Client: Which surface of the target does this antibody Fv cover? The target is a FlgD/Vpr Ig-like domain-containing protein from Bacteria division TA06.

Target sequence: MGIVGVGDKGEEGGFALGEPPRLLAPNRPNPFPDATTIQYVVPGRSSGRVPVRLMIYNILGQRVRTLVDRELTPGAYTVTWDGRDSAGIQAGSGIYFCRLEAGEASDVRKLVRMRGTSSR

Starting design: VH: DVQLVESGGGLVQPGGSRKLSCAASGFTFSRHDMHWVRQAPEKGLEWVAYIDDYGSDKYYADTVKGRFTISRDNPKNTLFLQMTSLRSEDTAMYYCARESIGLDPLLIGLDVWGAGTTVTVSS VL: DIQLTQSPASLAVSLGQRVTISCRASESLSYNGQSAVQWYQQKPGQPPKLLIYATSKLASGVPARFSGSGSGTDFSLNIHPVEEDDIAMYFCQQLTQIHATFGGGTKLEIK

A model of the two together, with the target as the first chain:
Amino acid sequence: MGIVGVGDKGEEGGFALGEPPRLLAPNRPNPFPDATTIQYVVPGRSSGRVPVRLMIYNILGQRVRTLVDRELTPGAYTVTWDGRDSAGIQAGSGIYFCRLEAGEASDVRKLVRMRGTSSR
Amino acid sequence: DVQLVESGGGLVQPGGSRKLSCAASGFTFSRHDMHWVRQAPEKGLEWVAYIDDYGSDKYYADTVKGRFTISRDNPKNTLFLQMTSLRSEDTAMYYCARESIGLDPLLIGLDVWGAGTTVTVSS
Amino acid sequence: DIQLTQSPASLAVSLGQRVTISCRASESLSYNGQSAVQWYQQKPGQPPKLLIYATSKLASGVPARFSGSGSGTDFSLNIHPVEEDDIAMYFCQQLTQIHATFGGGTKLEIK
């Protein structure tokens, strides 16, 4: 049920008209040592396919990995990031951003990778 | 118009408890991760606690783990810090701080701070 | 955990001079990964204010006489020319993990 409540609080308050809808649910696990599952929504009401890209960026805005790059029909989907970059090398501990582009819509969420950390 | 206002500080005895509040206005509180950061008199900044935008992930500095609890009430735009088993080294100005949303531009940082509320732990 | 070491702890300079404040991280966190620091200014009696994010990008409303640079474990904040309004404590920070780590701070005074 990770999509329940996505966007239900995002329309109120300080954001201007036209702010991105809530299309990304919190990833689980978060933080993650190895892999994390990302749930996302492709918006729309038609059976038509929509170009969808789901990408991972580091805190400097550099693309680390593309997880989804295909056309999908509207609906709810999942994908797993195994913590590896596009060359198959393990990404380090740190803050990453997951960016979804689905047709004209977009959303972003922060991901936290913590390999072997003892933080509490 | 974006604002964070802390409250609930004051004088407390060692071993005592305090609950701090931080009221947010002028932005969509529920889309931001939030932090507590403290500053002892004439000292630097010390991170205390973190809570994600959904309130599901919480993390604490080792110096406060097991004694402090961060929480949020998104419908009421309020962040909390419940402090227990207070010690003299907890004496500080306590700030709440908003973490930026990193997208276009990819801004990462604590971009809005309150004015702080002081907790003094003394016998 | 990452430790951030700032130097110097304090300095006094004349108006118009250049100031460089150093921040060193105890480790670099990721392969091809980018350790990045934020810089905060705290004027006397005020809360901290975000000055620079992602190592080199100016926060909104920050004058161009502030700049940041660095990579790996070594980062710096540069102020040129120094103005009287710059009397403050300066802190570096890293958010490369879920918790924040701050440097010990640098006090800037004008001679």

Consultant: It covers charged and hydrophobic patches. VH meets the target's basic R22, R99, R109 and K110 with acidic side chains, while VH and VL share a nonpolar area around target I59, L60 and F97. All structures and outcomes here are computed rather than measured. Numbering runs sequentially along each chain, and residues without a VH or VL label are the target's.

Client: If a variant combined VH D57Y, VL Q34Y and VL A36E, would it lose grip on the target?

Consultant: Yes, its predicted grip loosens. VH Y57 trades a hydrogen bond to target N30 for one to the N27 backbone, while resting against N30. VL Y34 keeps the contact with L60 and adds hydrogen bonds to N58 and Q62. VL E36 puts a charge against hydrophobic I59, where alanine sat, which may be costly. The pose also shifts, and no single mutation can be blamed. The starting design remains the parent sequence.

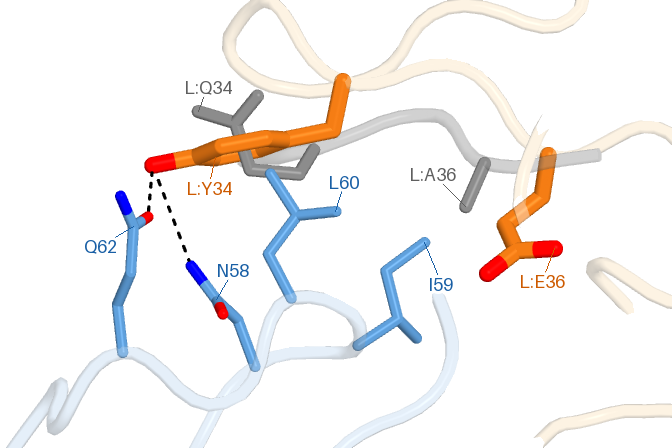
VL Q34Y and VL A36E beside target N58, I59, L60 and Q62, with old side chains gray, new ones orange and target residues blue. Each close-up shows one of several predicted models, with close polar atoms joined by dashes; a bond that most other predictions lack is treated as absent in the text.

Client: Tell me whether VH D53G, VH E99V and VL Q34N together affect binding.

Consultant: They seem to: predicted binding weakens greatly, and the parent sequence stays. The variant cannot be placed reliably on the target, so its contacts are unknown. It removes the salt bridges from VH D53 to target R22 and R109 and from VH E99 to K110, a plausible cause, though VL Q34N may contribute.

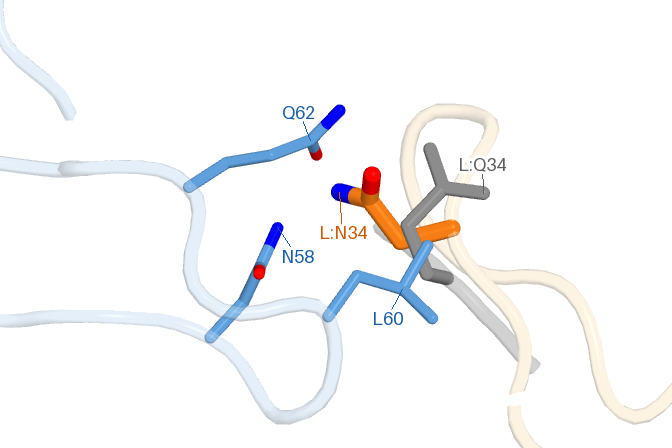
VL Q34N with target N58, L60 and Q62.

Client: Does combining VH D53I, VH G102Y and VL Q34R reduce the binder's hold?

Consultant: Yes, the modelled hold is sharply reduced, so these are dropped. Again, no dependable pose emerges. VH D53I removes the acid paired with target R22 and R109, VH G102Y adds bulk where glycine skims F97 and V108, and VL Q34R brings a charge near L60. Any of these could matter.

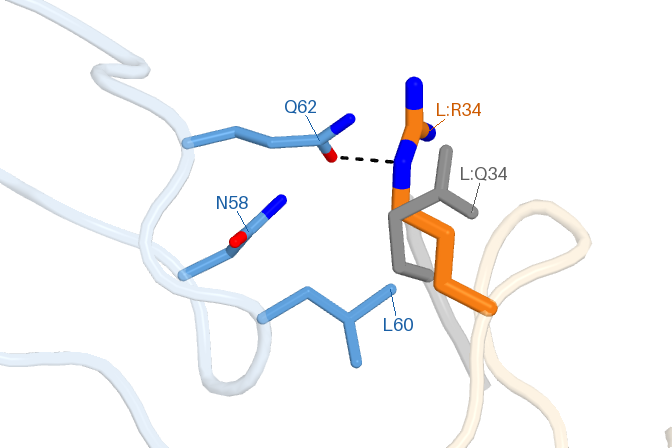
VL Q34R with target N58, L60 and Q62.

Client: Would VL Q34V alone loosen the grip?

Consultant: No, the grip is predicted to tighten. Glutamine in this CDR-L1 position leans on target L60, whereas valine nestles against N58, I59 and L60. A compact nonpolar side chain probably suits this largely hydrophobic loop. As the pose adjusts, VL Y31 reaches S93 and VH Y54 loses its hydrogen bond to R22. This variant becomes the parent sequence.

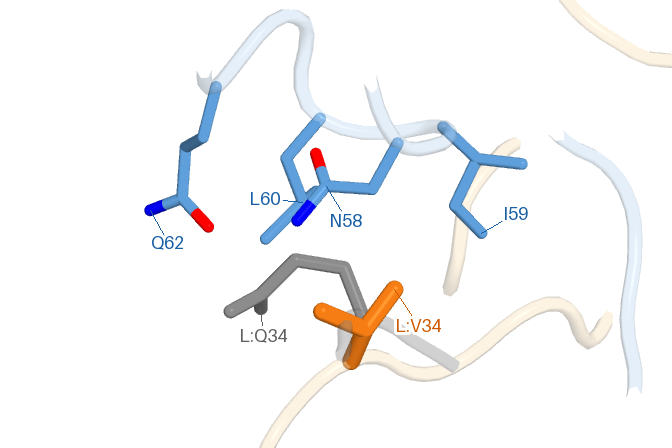
VL Q34V with target N58, I59, L60 and Q62.

Client: Tell me whether VH D33S affects binding.

Consultant: It doesn't appear to in the prediction. The CDR-H1 aspartate forms a salt bridge with target K110, which serine only grazes. That bridge seems dispensable, perhaps because VH E99 can also pair with K110. The parent sequence keeps VH D33.

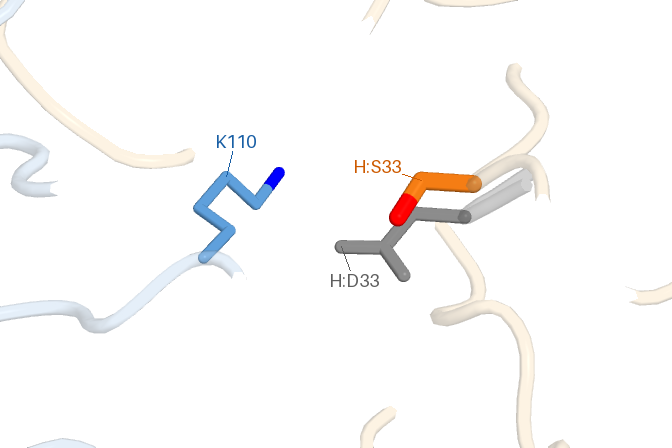
VH D33S with target K110.

Client: Does VH P105F reduce the hold?

Consultant: No, the computed hold becomes firmer. The CDR-H3 proline has no lasting contact, while phenylalanine lies against target Y57, R99 and V108 and makes a backbone hydrogen bond with G61. Its broad ring likely covers those strand residues well. The pose shifts too: VH R31 gains backbone bonds with target M1 and G2, while VH D104 loses its salt bridge to R99. The mutation joins the parent sequence.

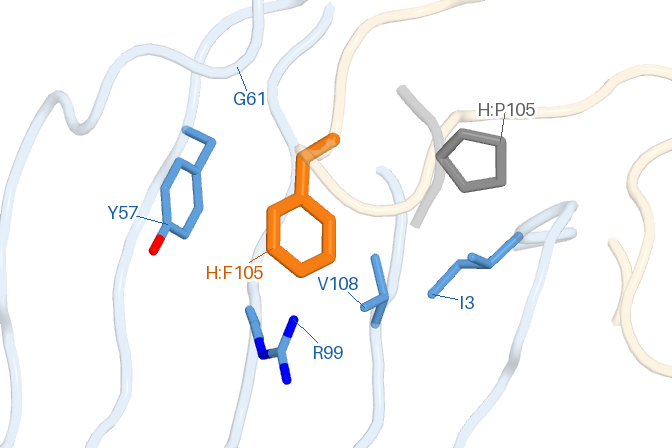
VH P105F with target I3, Y57, G61, R99 and V108, the old binder overlaid on the new pose.

Client: If the VH R31W variant were made, would it lose grip?

Consultant: Yes, its grip is expected to loosen. The CDR-H1 arginine forms a salt bridge with target D107, despite lying near the like charge of R22. Tryptophan keeps the backbone bond with G2 but loses that bridge and the bond with M1, and VH S30 loses its bond to R22. Pairing with D107 may be worth the nearby repulsion. VH R31 stays.

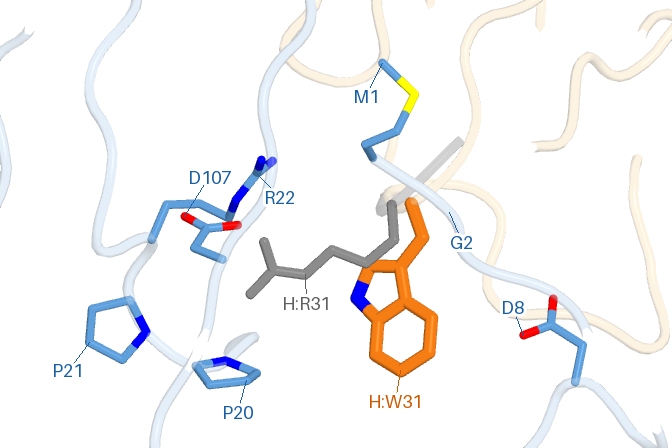
VH R31W with target M1, G2, R22, D107 and nearby residues.

Client: Tell me whether VH G102P, VH D104P and VH L106P together change binding.

Consultant: They seem to: modelled binding weakens. VH P102 meets target F97 and V108, where glycine only brushed I3 and V4. VH P106 adds I59 to the L60 contact, and VH P104 loses a faint touch on G61. However, the pose moves, and VH S30 and VH R31 lose backbone hydrogen bonds to the target. The prolines may stiffen CDR-H3 in a less suitable shape, though their effects cannot be separated. None is kept.

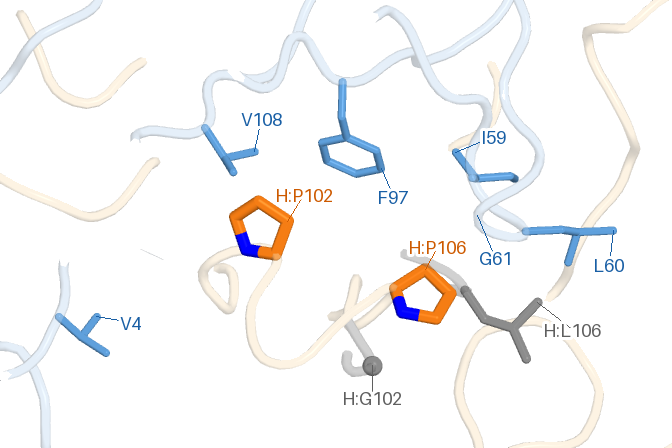
VH L106P and VH G102P with target V4, I59, L60, G61, F97 and V108.

Client: Does VH I101S lessen the hold?

Consultant: Yes, the predicted hold is reduced. This CDR-H3 isoleucine sits among target M1, I3 and F97, and its backbone bonds with G2 and V4. Serine keeps no stable contact, and in the altered pose VH R31 and VH H32 also lose contacts with the target's N-terminus. The hydrophobic side chain probably helps pin that segment in place. VH I101 stays.

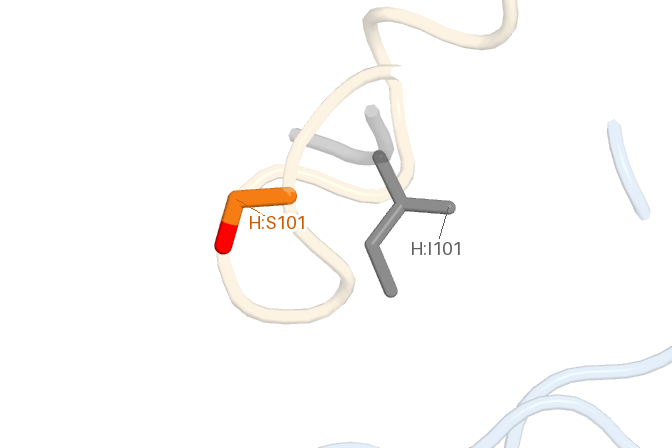
VH I101S, with the old binder overlaid on the new pose and no target residue near enough to draw.

Client: Would a VL A54F variant lose grip?

Consultant: Yes, its computed grip loosens a great deal. The CDR-L2 alanine scarcely reaches target L60, and phenylalanine presses against it. Yet VH L107 loses its packing and backbone bond with I59, and VH F105 loses Y57. The larger ring may crowd the site and unseat CDR-H3. The parent sequence keeps alanine.

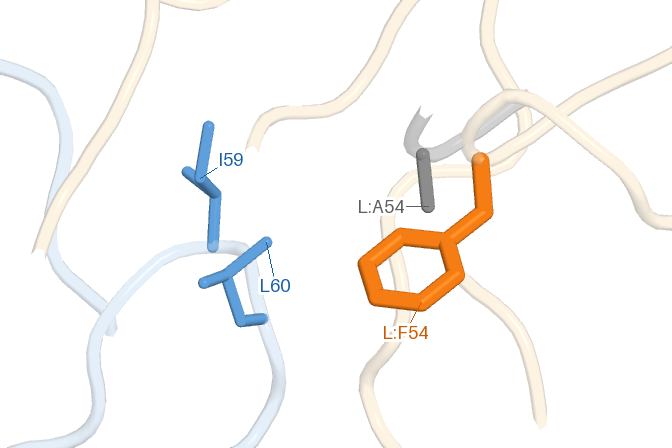
VL A54F with target I59 and L60.

Client: Tell me whether VL Y31S affects binding.

Consultant: It doesn't appear to: predicted binding is about the same. The CDR-L1 tyrosine rests on target G92 and S93 and hydrogen-bonds to the S93 backbone, while serine makes no persistent contact. Those interactions seem to add little, or the contact VL V34 gains with I59 compensates. The parent sequence is unchanged.

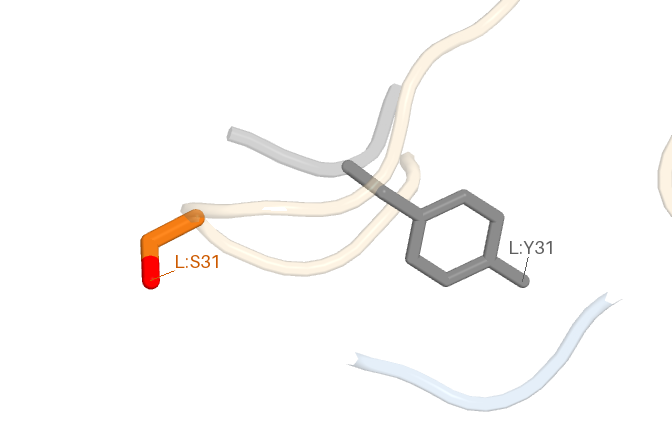
VL Y31S, with the old binder overlaid on the new pose and no target residue near enough to draw.

Client: Does VH L106T reduce the hold?

Consultant: No, the modelled hold becomes firmer. Like leucine, threonine at this CDR-H3 position touches target L60, but it also hydrogen-bonds to the L60 backbone. Offering both a methyl and a hydroxyl probably suits a hydrophobic loop with accessible backbone. Some VH contacts with target M1 disappear, yet the variant becomes the parent sequence.

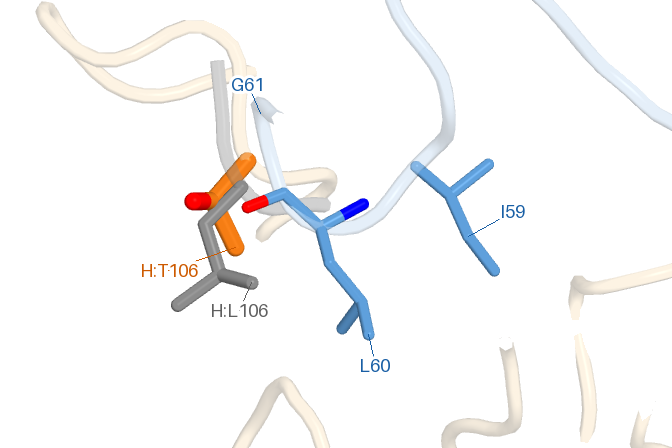
VH L106T with target I59, L60 and G61.

Client: If VH F105P restored the original proline, would the grip loosen?

Consultant: Yes, the predicted grip loosens drastically. Proline touches target Y57 and F97 but lacks phenylalanine's contacts with R99 and V108. The pose shifts, breaking the hydrogen bonds from VH T106 to L60 and from VH L107 to I59. Together with the earlier substitution, this suggests that the ring anchors the neighboring stretch of CDR-H3. VH F105 stays.

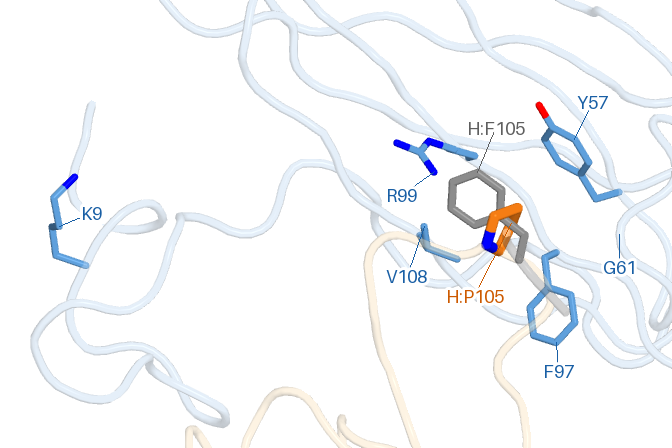
VH F105P with target K9, Y57, G61, F97, R99 and V108.

Client: Tell me whether VL T96N makes a difference to binding.

Consultant: It doesn't appear to, as modelled. Both residues at this CDR-L3 position contact target I59 and form a backbone hydrogen bond with I95. A bond between backbones need not depend on the side chain, which may explain the tolerance. The parent sequence keeps threonine.

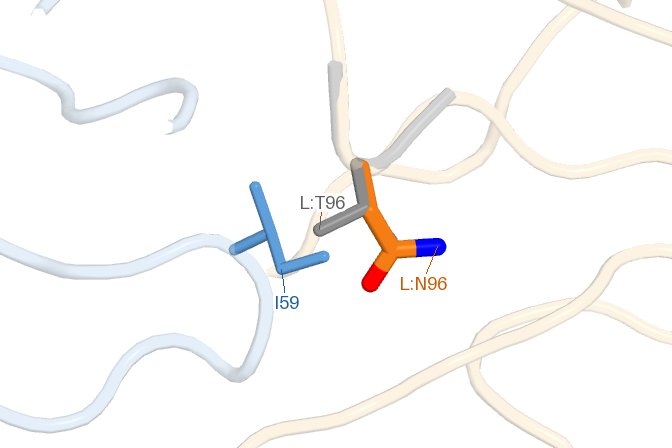
VL T96N with target I59.

Client: Do VH T28I, VH D52L and VL Y31S together reduce the hold?

Consultant: No, the hold is predicted to become firmer, and all three are kept. In CDR-H1, VH I28 lies against target E19 and P20, whereas threonine only skimmed F15. In CDR-H2, VH D52L exchanges a salt bridge with R109 for packing against K110, presumably along its hydrocarbon stem. VL S31 replaces tyrosine's packing at G92 with a hydrogen bond to that backbone. Since VL Y31S alone is neutral on an earlier parent sequence, the added nonpolar contacts may be responsible, but neither VH mutation is tested alone.

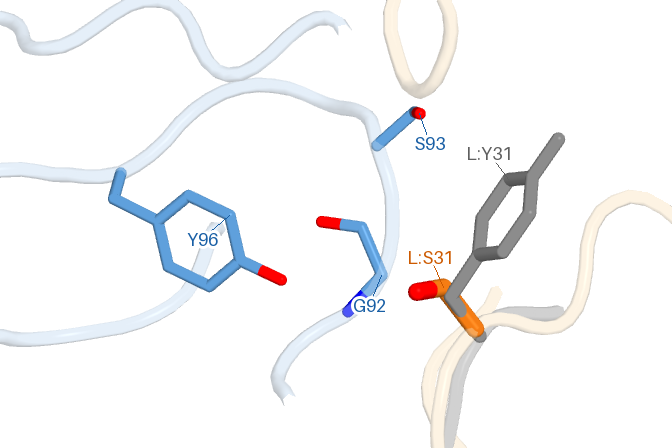
VL Y31S with target G92, S93 and Y96.

Client: Which design is best overall?

Consultant: That last variant, whose predicted binding is far better than the starting design's. It carries VH T28I, VH D52L, VH P105F, VH L106T, VL Y31S and VL Q34V.

Final design: VH: DVQLVESGGGLVQPGGSRKLSCAASGFIFSRHDMHWVRQAPEKGLEWVAYILDYGSDKYYADTVKGRFTISRDNPKNTLFLQMTSLRSEDTAMYYCARESIGLDFTLIGLDVWGAGTTVTVSS VL: DIQLTQSPASLAVSLGQRVTISCRASESLSSNGVSAVQWYQQKPGQPPKLLIYATSKLASGVPARFSGSGSGTDFSLNIHPVEEDDIAMYFCQQLTQIHATFGGGTKLEIK

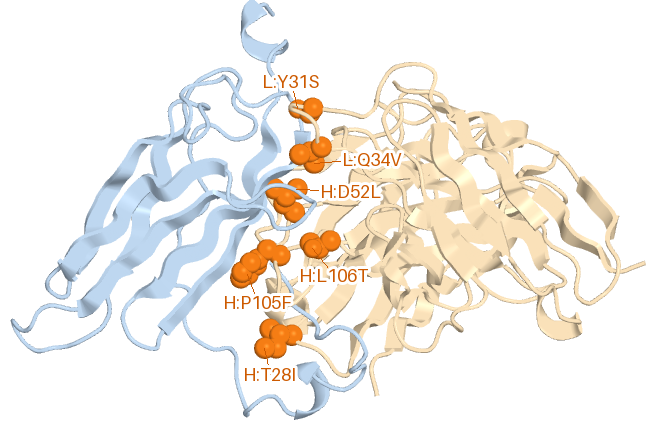
The whole final complex, with the target pale blue, the binder pale orange and side chains that differ from the start as orange spheres.

Client: What does this target want from a binder?

Consultant: The predictions favor a CDR-H3 that combines hydrophobic anchors with hydrogen bonds to the target's backbone. That means aliphatic VH I101 against the target's N-terminus and F97, aromatic VH F105 across Y57, R99 and V108, and small, hydroxyl-bearing VH T106 at L60, with VH L107 alongside at I59. Around that same target loop, they favor compact nonpolar VL V34 and small VL A54.

On the charged patch, they favor basic VH R31 facing target D107. Acids at VH D53 and VH E99 also look worth keeping, although that evidence comes from combined mutations, as does the support for nonpolar VH I28 and VH L52. VH D33, VL Y31 and VL T96 tolerate the polar replacements tried.

The predictions argue against bulk at VL A54, serine at VH I101, tryptophan at VH R31, and proline at VH F105 or at several CDR-H3 positions together. A new local contact can come at the expense of others, so judge each mutation across the whole interface.